Redesigning a minibinder for a Phytophthora NAD(P)-binding domain-containing protein

The target is an NAD(P)-binding domain-containing protein from Phytophthora.

Target sequence: MVKYVLTGVGGNIGGHAADFAVEIKKPEDVLVLTSSDVSKISPERVANWKAKGAIVENADYLDVDSLKKVFEGAEAVAFISTWLFGDGRRGQMKNCIKAAKETGVKRPVLAS

Starting minibinder: DDEEEAERIVRRLAKKADDPDLVIALAVALMFRYPNISAIEIEDEGTGKRYIAYRKDDNVTFIEVPPEN

Predicted complex (target, then binder):
Amino acid sequence: MVKYVLTGVGGNIGGHAADFAVEIKKPEDVLVLTSSDVSKISPERVANWKAKGAIVENADYLDVDSLKKVFEGAEAVAFISTWLFGDGRRGQMKNCIKAAKETGVKRPVLAS
Amino acid sequence: DDEEEAERIVRRLAKKADDPDLVIALAVALMFRYPNISAIEIEDEGTGKRYIAYRKDDNVTFIEVPPEN
Repeated sequence: MVKYVLTGVGGNIGGHAADFAVEIKKPEDVLVLTSSDVSKISPERVANWKAKGAIVENADYLDVDSLKKVFEGAEAVAFISTWLFGDGRRGQMKNCIKAAKETGVKRPVLAS
Repeated sequence: DDEEEAERIVRRLAKKADDPDLVIALAVALMFRYPNISAIEIEDEGTGKRYIAYRKDDNVTFIEVPPEN
């Protein structure tokens, strides 16, 4: 059992990456898909991800402790920077990197 | 091995990746799941365009390559 976390699934690239990730997923994988607000994602899309075995959760990208709870035990975490617009993007990325380091994530993956 | 498995997945899923954003998303998902893959090539069969995603440190970089001819 290996845990993988994909962030930013409410964005264009992140959502498409989540669509593919659920198709690539092995039965023994724990795949967590995170967004700042899951309620803004199409309910049908979220239902499809869950039907394929993914866990879909909110994550507060401005709160390092919230991120640490989501990242706990993860082998890898993917950060997709294109879902952010405006001044908060670098800060949210920094928080994700900090949370990954403090929880011992083995492979942080940055996609830009 | 991981490269052979990733190539099988590309053959299965690449027809769903019919624009650059989808190709990027597929490459990210594969390289995220398979840590030993440092580079992957995806061809859009409809256009013949080829794309390479490669890992440098913790970053995945995406480029479009010209056709061979």

All structures and effects on binding described here are computed predictions, not measurements.

Trial 1. Phe32→Trp enlarges a ring on the binder's second helix that rests against the target's Tyr4, Val5, Ala76, Val77 and Ala78, all on strands. Predicted binding is weaker than for the starting design. Of those target residues, tryptophan keeps only Tyr4, reaching Ala21 and Leu31 instead, which suggests it is too bulky for the original niche.

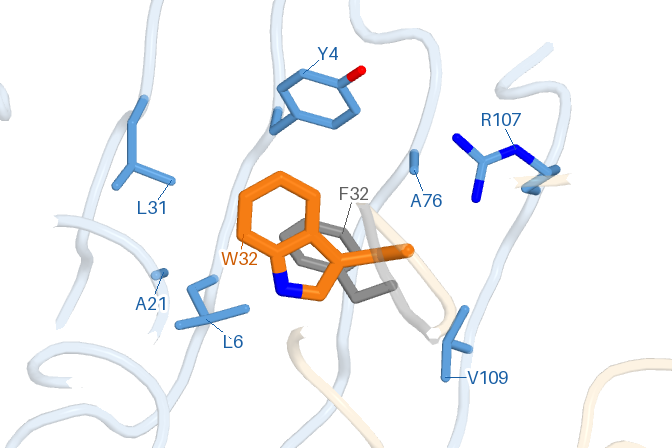
Phe32→Trp, with the old side chain in gray, the new one in orange and target residues including Tyr4, Ala21 and Leu31 in blue. Throughout, dashed lines are the polar contacts of just the one model drawn; only those that persist from model to model count as bonds in the text.

Trial 2. Leu26→Arg puts a charge on the second helix where leucine lies against the target's Phe20. The predicted loss is large, and the model cannot place the binder with confidence. The aromatic ring probably prefers a nonpolar neighbor.

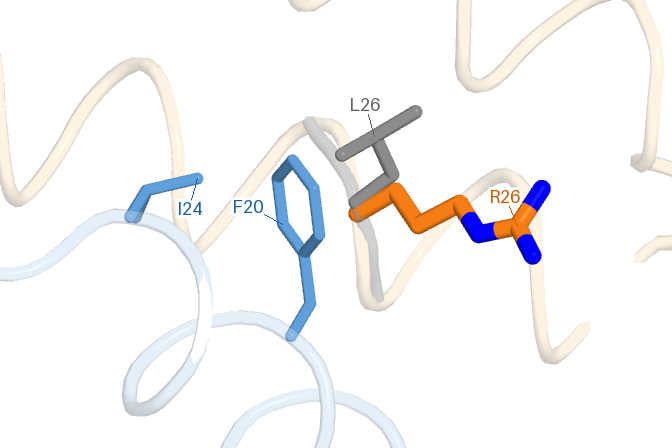
Leu26→Arg beside the target's Phe20 and Ile24.

Trial 3. Phe32→Gln trades the ring lying against the target's Tyr4, Val5 and Ala76 to Ala78 for a polar amide. By the model, this design is far less likely to bind. No reliable pose emerges, but burying an amide in this mostly nonpolar patch would plausibly strip its water and offer little in return.

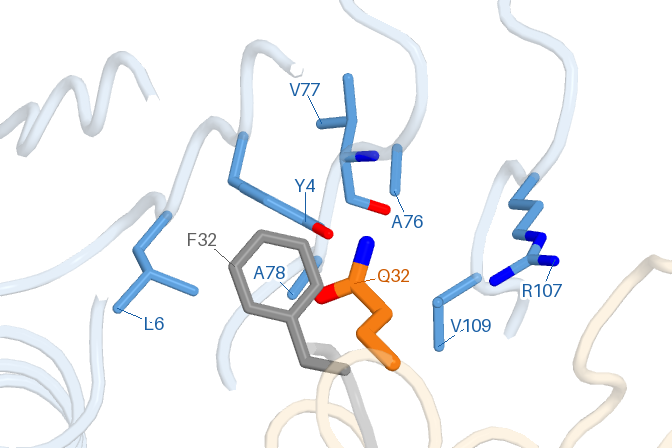
Phe32→Gln with the target's Tyr4, Ala76, Val77 and Ala78.

Trial 4. Leu30→Trp/Tyr34→Phe changes a second-helix leucine that contacts the target's Ile24, and a loop tyrosine that grazes the target's Ile24 and Lys26. The modelled interface deteriorates sharply, leaving the binder's position uncertain. Tryptophan may crowd the site, or the tyrosine hydroxyl may matter; the trial cannot separate the two.

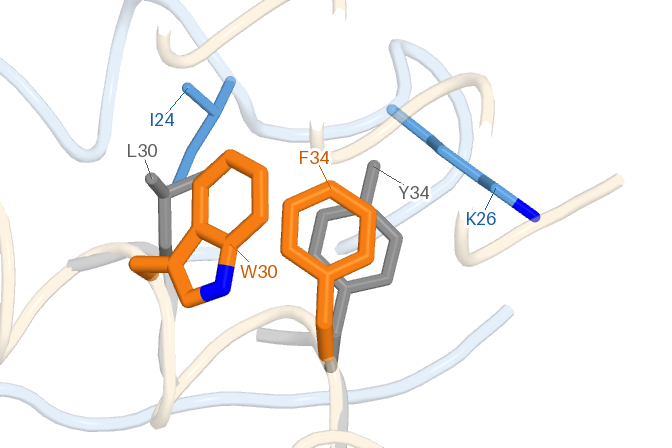
Leu30→Trp/Tyr34→Phe near the target's Ile24 and Lys26.

Trial 5. Arg33→Lys keeps the positive charge at the end of the second helix, where arginine lies along the target's Tyr4, Ile24 and Lys26 and forms a salt bridge with its Asp29. The predicted effect is negative. Lysine retains the bridge but no longer nestles against the target's Lys26, although their like charges are close. Charge alone seems insufficient, and arginine's longer reach and flat tip may fit better.

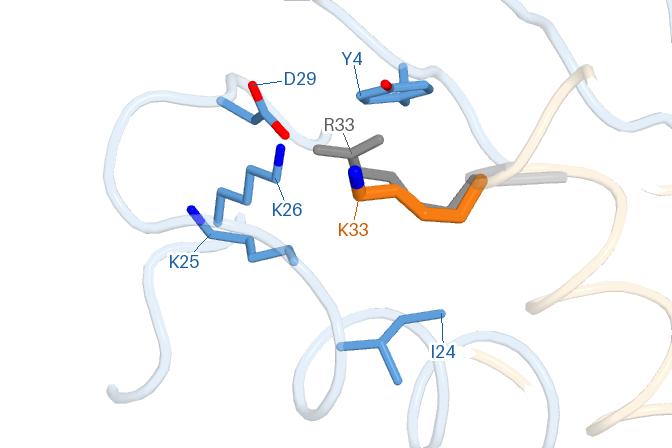
Arg33→Lys among the target's Tyr4, Ile24, Lys26 and Asp29.

Trial 6. Ala25→Asn/Phe32→Tyr adds polar groups at two second-helix sites: the alanine tucked against the target's His16, Ala17 and Phe20, and the ring on its strands. Predicted binding is much weaker, with no dependable pose to inspect. Both sites may have little room for a larger, more polar side chain, though neither replacement is tested alone.

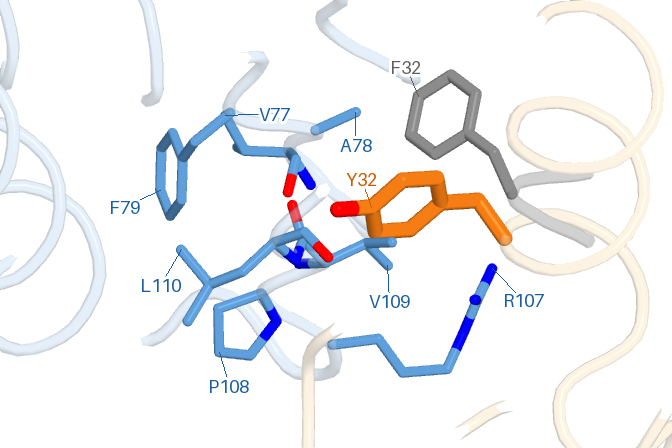
Phe32→Tyr, laid onto the earlier design's pose, with target residues including Val77, Ala78, Arg107 and Val109.

Trial 7. Phe32→Tyr/Arg33→Met adds a hydroxyl to the ring on the target's strands and removes the charge that pairs with its Asp29. The result is a predicted loss. Tyrosine leaves the target's Val5, Ala76 and Val77 for Leu6 and Val109, while methionine stays against the target's Tyr4 and Ile24 without a salt bridge. Either change could be responsible.

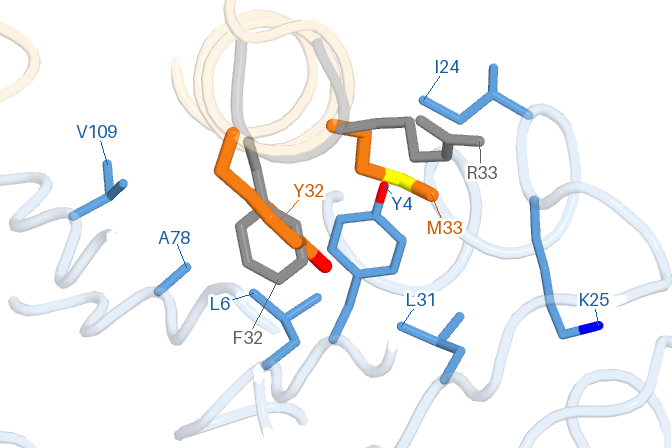
Phe32→Tyr/Arg33→Met with the target's Tyr4, Leu6, Ile24, Ala78 and Val109.

Trial 8. Phe32→Leu offers a smaller nonpolar side chain to the target's Tyr4, Val5 and Ala76 to Ala78. The modelled interface improves, and this becomes the best design so far. Leucine keeps all those contacts, while the binder's Met31 gains a backbone hydrogen bond to the target's Arg107 and the binder's Arg55 settles against the target's Arg107 and Val109. The smaller side chain may let the surfaces draw closer.

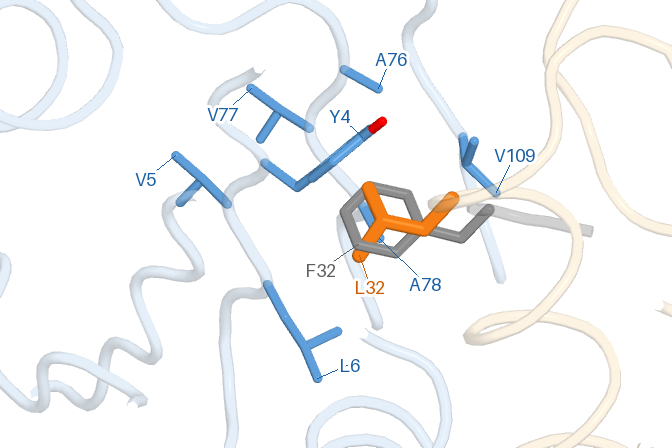
Phe32→Leu against the target's Tyr4, Val5, Ala76, Val77 and Ala78.

Trial 9. With Leu32 carried forward in the binder, Leu26→Arg/Leu30→Ala replaces the leucines covering the target's Phe20 and Ile24, respectively. The model rates this design less likely to bind. Arginine still meets that phenylalanine, but alanine hardly reaches either target residue. Thinner nonpolar cover on the target's helix is a likely cause, and both replacements could contribute.

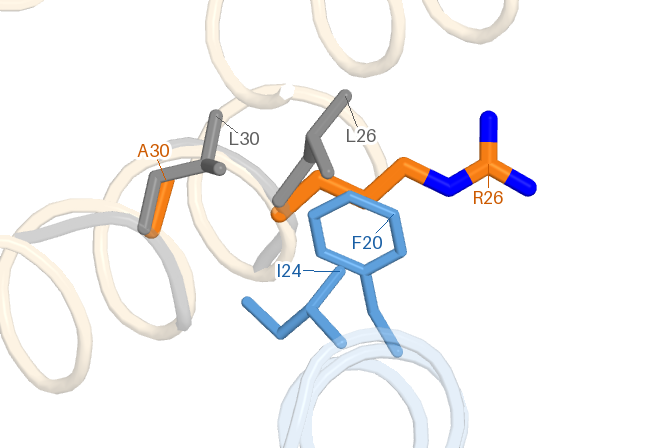
Leu26→Arg/Leu30→Ala opposite the target's Phe20 and Ile24.

Trial 10. Ala25→Pro alters the small residue facing the target's His16, Ala17 and Phe20. Predicted binding weakens. Proline keeps these neighbors and adds the target's Ile13, but the binder's Asp21 loses both its contact with that isoleucine and its hydrogen bond to the target's Asn12. Proline's constrained backbone may distort the early part of the second helix.

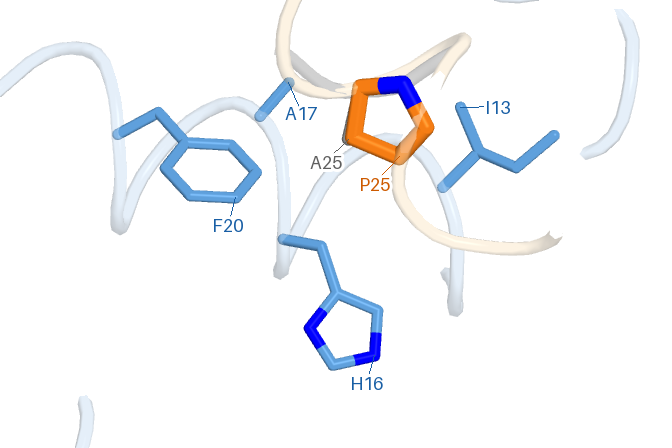
Ala25→Pro with the target's Ile13, His16, Ala17 and Phe20.

Trial 11. Leu22→Asp places an acid near the start of the second helix, where leucine leans on the target's His16. This brings a predicted gain, and Asp22 joins Leu32 in the best design so far. Aspartate forms a hydrogen bond with the histidine, whose ring nitrogens suit a polar partner. That bond may explain the gain, and a negative charge also tends to stabilize the start of a helix.

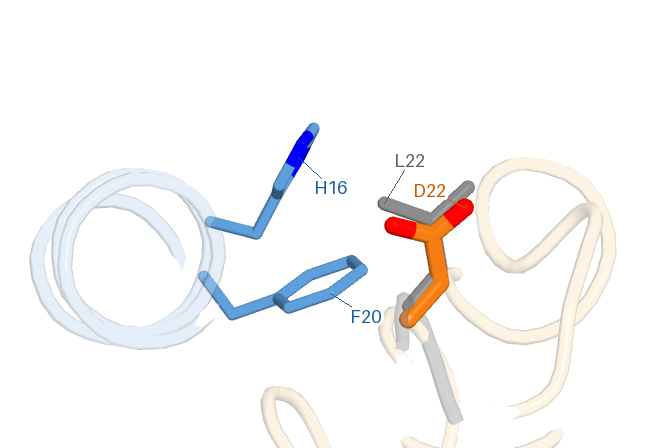
Leu22→Asp beside the target's His16 and Phe20.

Trial 12. Arg33→Leu replaces an arginine that now hydrogen-bonds to the target's Tyr4 as well as pairing with its Asp29. The modelled interface deteriorates. Leucine touches the target's Tyr4, Ala21, Ile24 and Lys25 but makes neither polar link, and nonpolar contact apparently does not cover the cost.

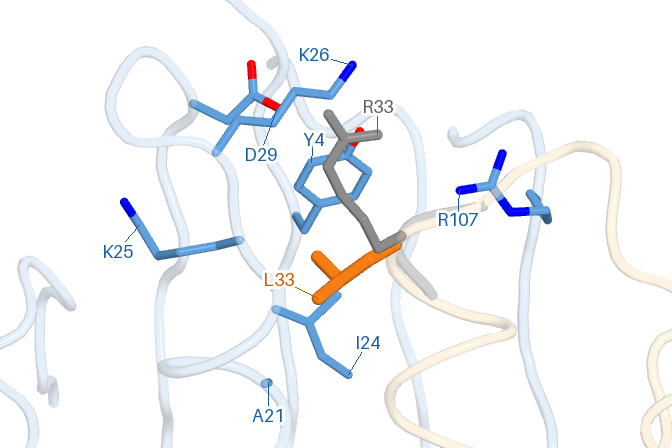
Arg33→Leu among the target's Tyr4, Ala21, Ile24, Lys25 and Asp29.

Trial 13. Val28→Ile/Pro35→Ala changes a second-helix valine touching the target's Ile80 and a loop proline touching its Arg107. Predicted binding is essentially unchanged, and neither replacement is kept. Isoleucine also reaches the target's Ala111, while alanine only skims the arginine. The effects may cancel, or both may be small.

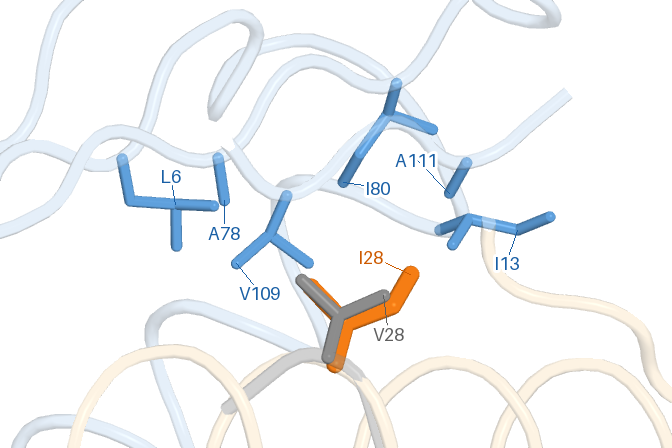
Val28→Ile with target residues including Ile13, Ile80 and Ala111.

Trial 14. Asp58→Gly removes the side chain from a binder loop residue that lies against the target's Pro108 and Leu110 and pairs backbone to backbone with the latter. The predicted effect is strongly negative. The backbone hydrogen bond survives, but the packing against both residues disappears. Glycine's flexibility may also loosen the loop leading into the binder's third strand.

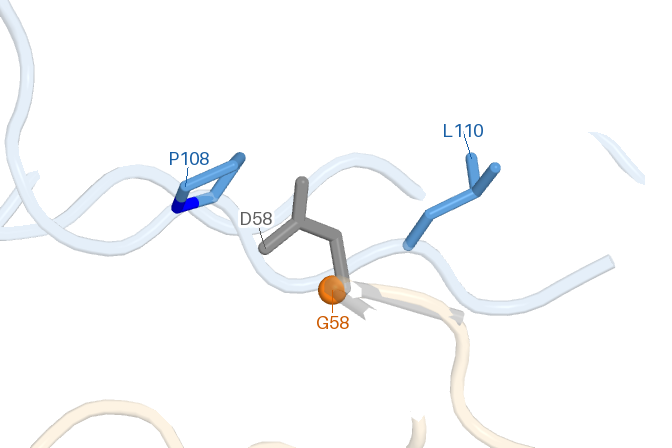
Asp58→Gly next to the target's Pro108 and Leu110.

Trial 15. Tyr34→Ala trims the loop residue just after the second helix, which now rests on the target's Ile24. A large predicted loss follows. Alanine makes no lasting contact with the target, and the binder's Leu13 and Leu30 also lose touch with that isoleucine. The ring may therefore organize a nonpolar cluster involving both binder helices.

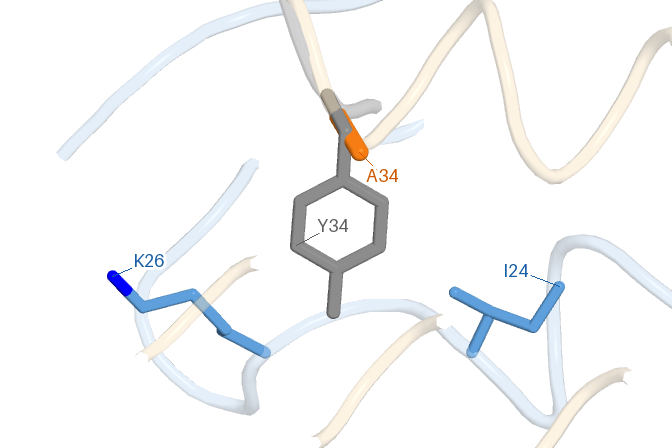
Tyr34→Ala near the target's Ile24 and Lys26.

Trial 16. Arg12→Tyr changes a first-helix residue that only brushes the target's Glu23. By the model, binding becomes less likely. Tyrosine finds no stable partner, and the binder's neighboring Leu13 comes away from the target's Glu23 and Ile24. Arginine's attraction to the glutamate may help position this helix even without close contact.

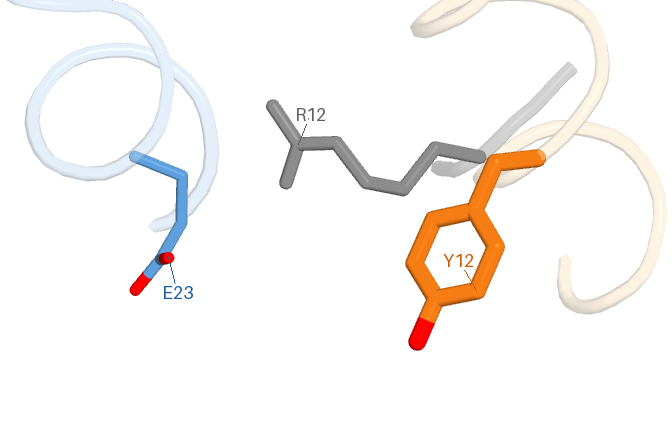
Arg12→Tyr and the target's Glu23.

Trial 17. Val28→Thr/Arg55→Ile replaces the valine against the target's Ile80 and a second-strand arginine that lies on the target's Arg107 and hydrogen-bonds to its Pro108 backbone. Predicted binding is weaker. Threonine shifts to the target's Ala111, and the new isoleucine has no persistent target contact. The lost arginine interactions, a hydroxyl in nonpolar surroundings, or both could account for this.

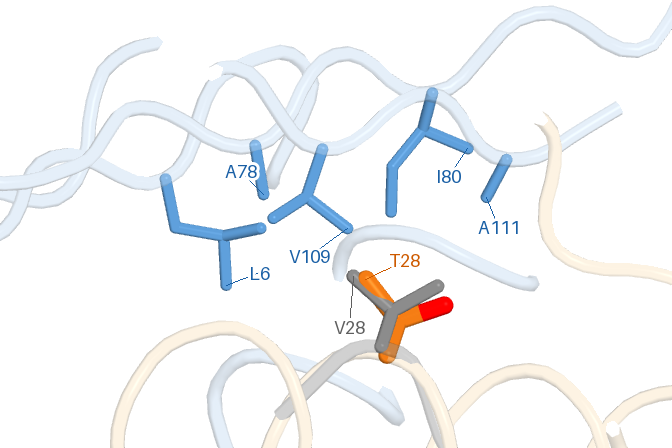
Val28→Thr with target residues including Ile80, Val109 and Ala111.

Trial 18. Glu5→Asp shortens a first-helix acid that forms a salt bridge with the target's Lys26. The predicted effect is about neutral, so the best design so far stands. Aspartate scarcely reaches the lysine, suggesting that this bridge contributes little, as is common for charge pairs exposed to water.

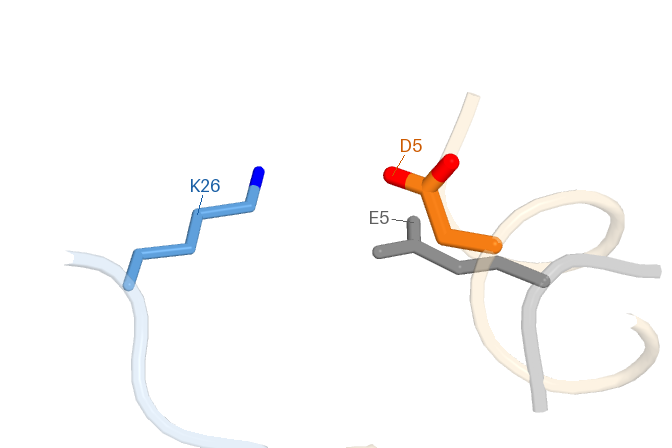
Glu5→Asp and the target's Lys26.

Trial 19. Asp22→Gln/Asn59→Tyr changes the acid hydrogen-bonded to the target's His16 and a third-strand asparagine in glancing contact with its Leu110. Predicted binding is stronger, and both replacements are kept. Glutamine rests against the histidine without the hydrogen bond, tyrosine lies on the leucine, and the binder's Ile24 and Ala25 gain contact with the target's Ile13. Broader nonpolar contact may outweigh the lost bond, but neither replacement can be credited alone.

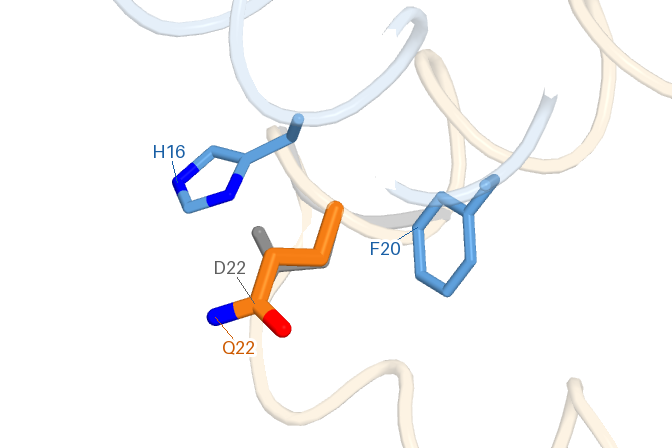
Asp22→Gln beside the target's His16 and Phe20.

The best design overall carries Leu22→Gln/Phe32→Leu/Asn59→Tyr. Its interface is modelled with confidence, and its predicted binding is far stronger than that of the starting design.

Final minibinder: DDEEEAERIVRRLAKKADDPDQVIALAVALMLRYPNISAIEIEDEGTGKRYIAYRKDDYVTFIEVPPEN

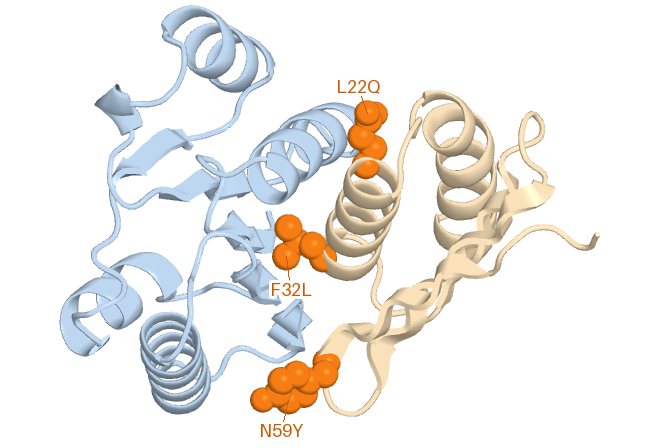
The final complex, with the target in pale blue, the binder in pale orange and the side chains that differ from the start as orange spheres.

For this target, the predictions favor a binder whose second helix presents a compact, mostly nonpolar face. At binder position 32, facing the target's strands, leucine does best, while tryptophan and especially glutamine fall behind phenylalanine. Along the target's helix, the favored design keeps the binder's small Ala25 and nonpolar Leu26 and Leu30, with its Tyr34 helping to cover the target's Ile24. Binder position 22 does well with a polar side chain beside the target's His16, and binder position 33 favors arginine, which can both pair with the target's Asp29 and hydrogen-bond to its Tyr4.

The predictions also favor a second foothold, where the backbones of the binder's Asp58 and Val60 bond to the target's Leu110. Tyrosine at binder position 59, arginine at 55 and a branched nonpolar residue at 28 suit the nearby target strands, although that evidence comes only from paired replacements. The binder changes to avoid, by the model, include proline at 25, arginine at 26, lysine or leucine at 33, tyrosine at 12, and cutting back the side chain at 34 or 58.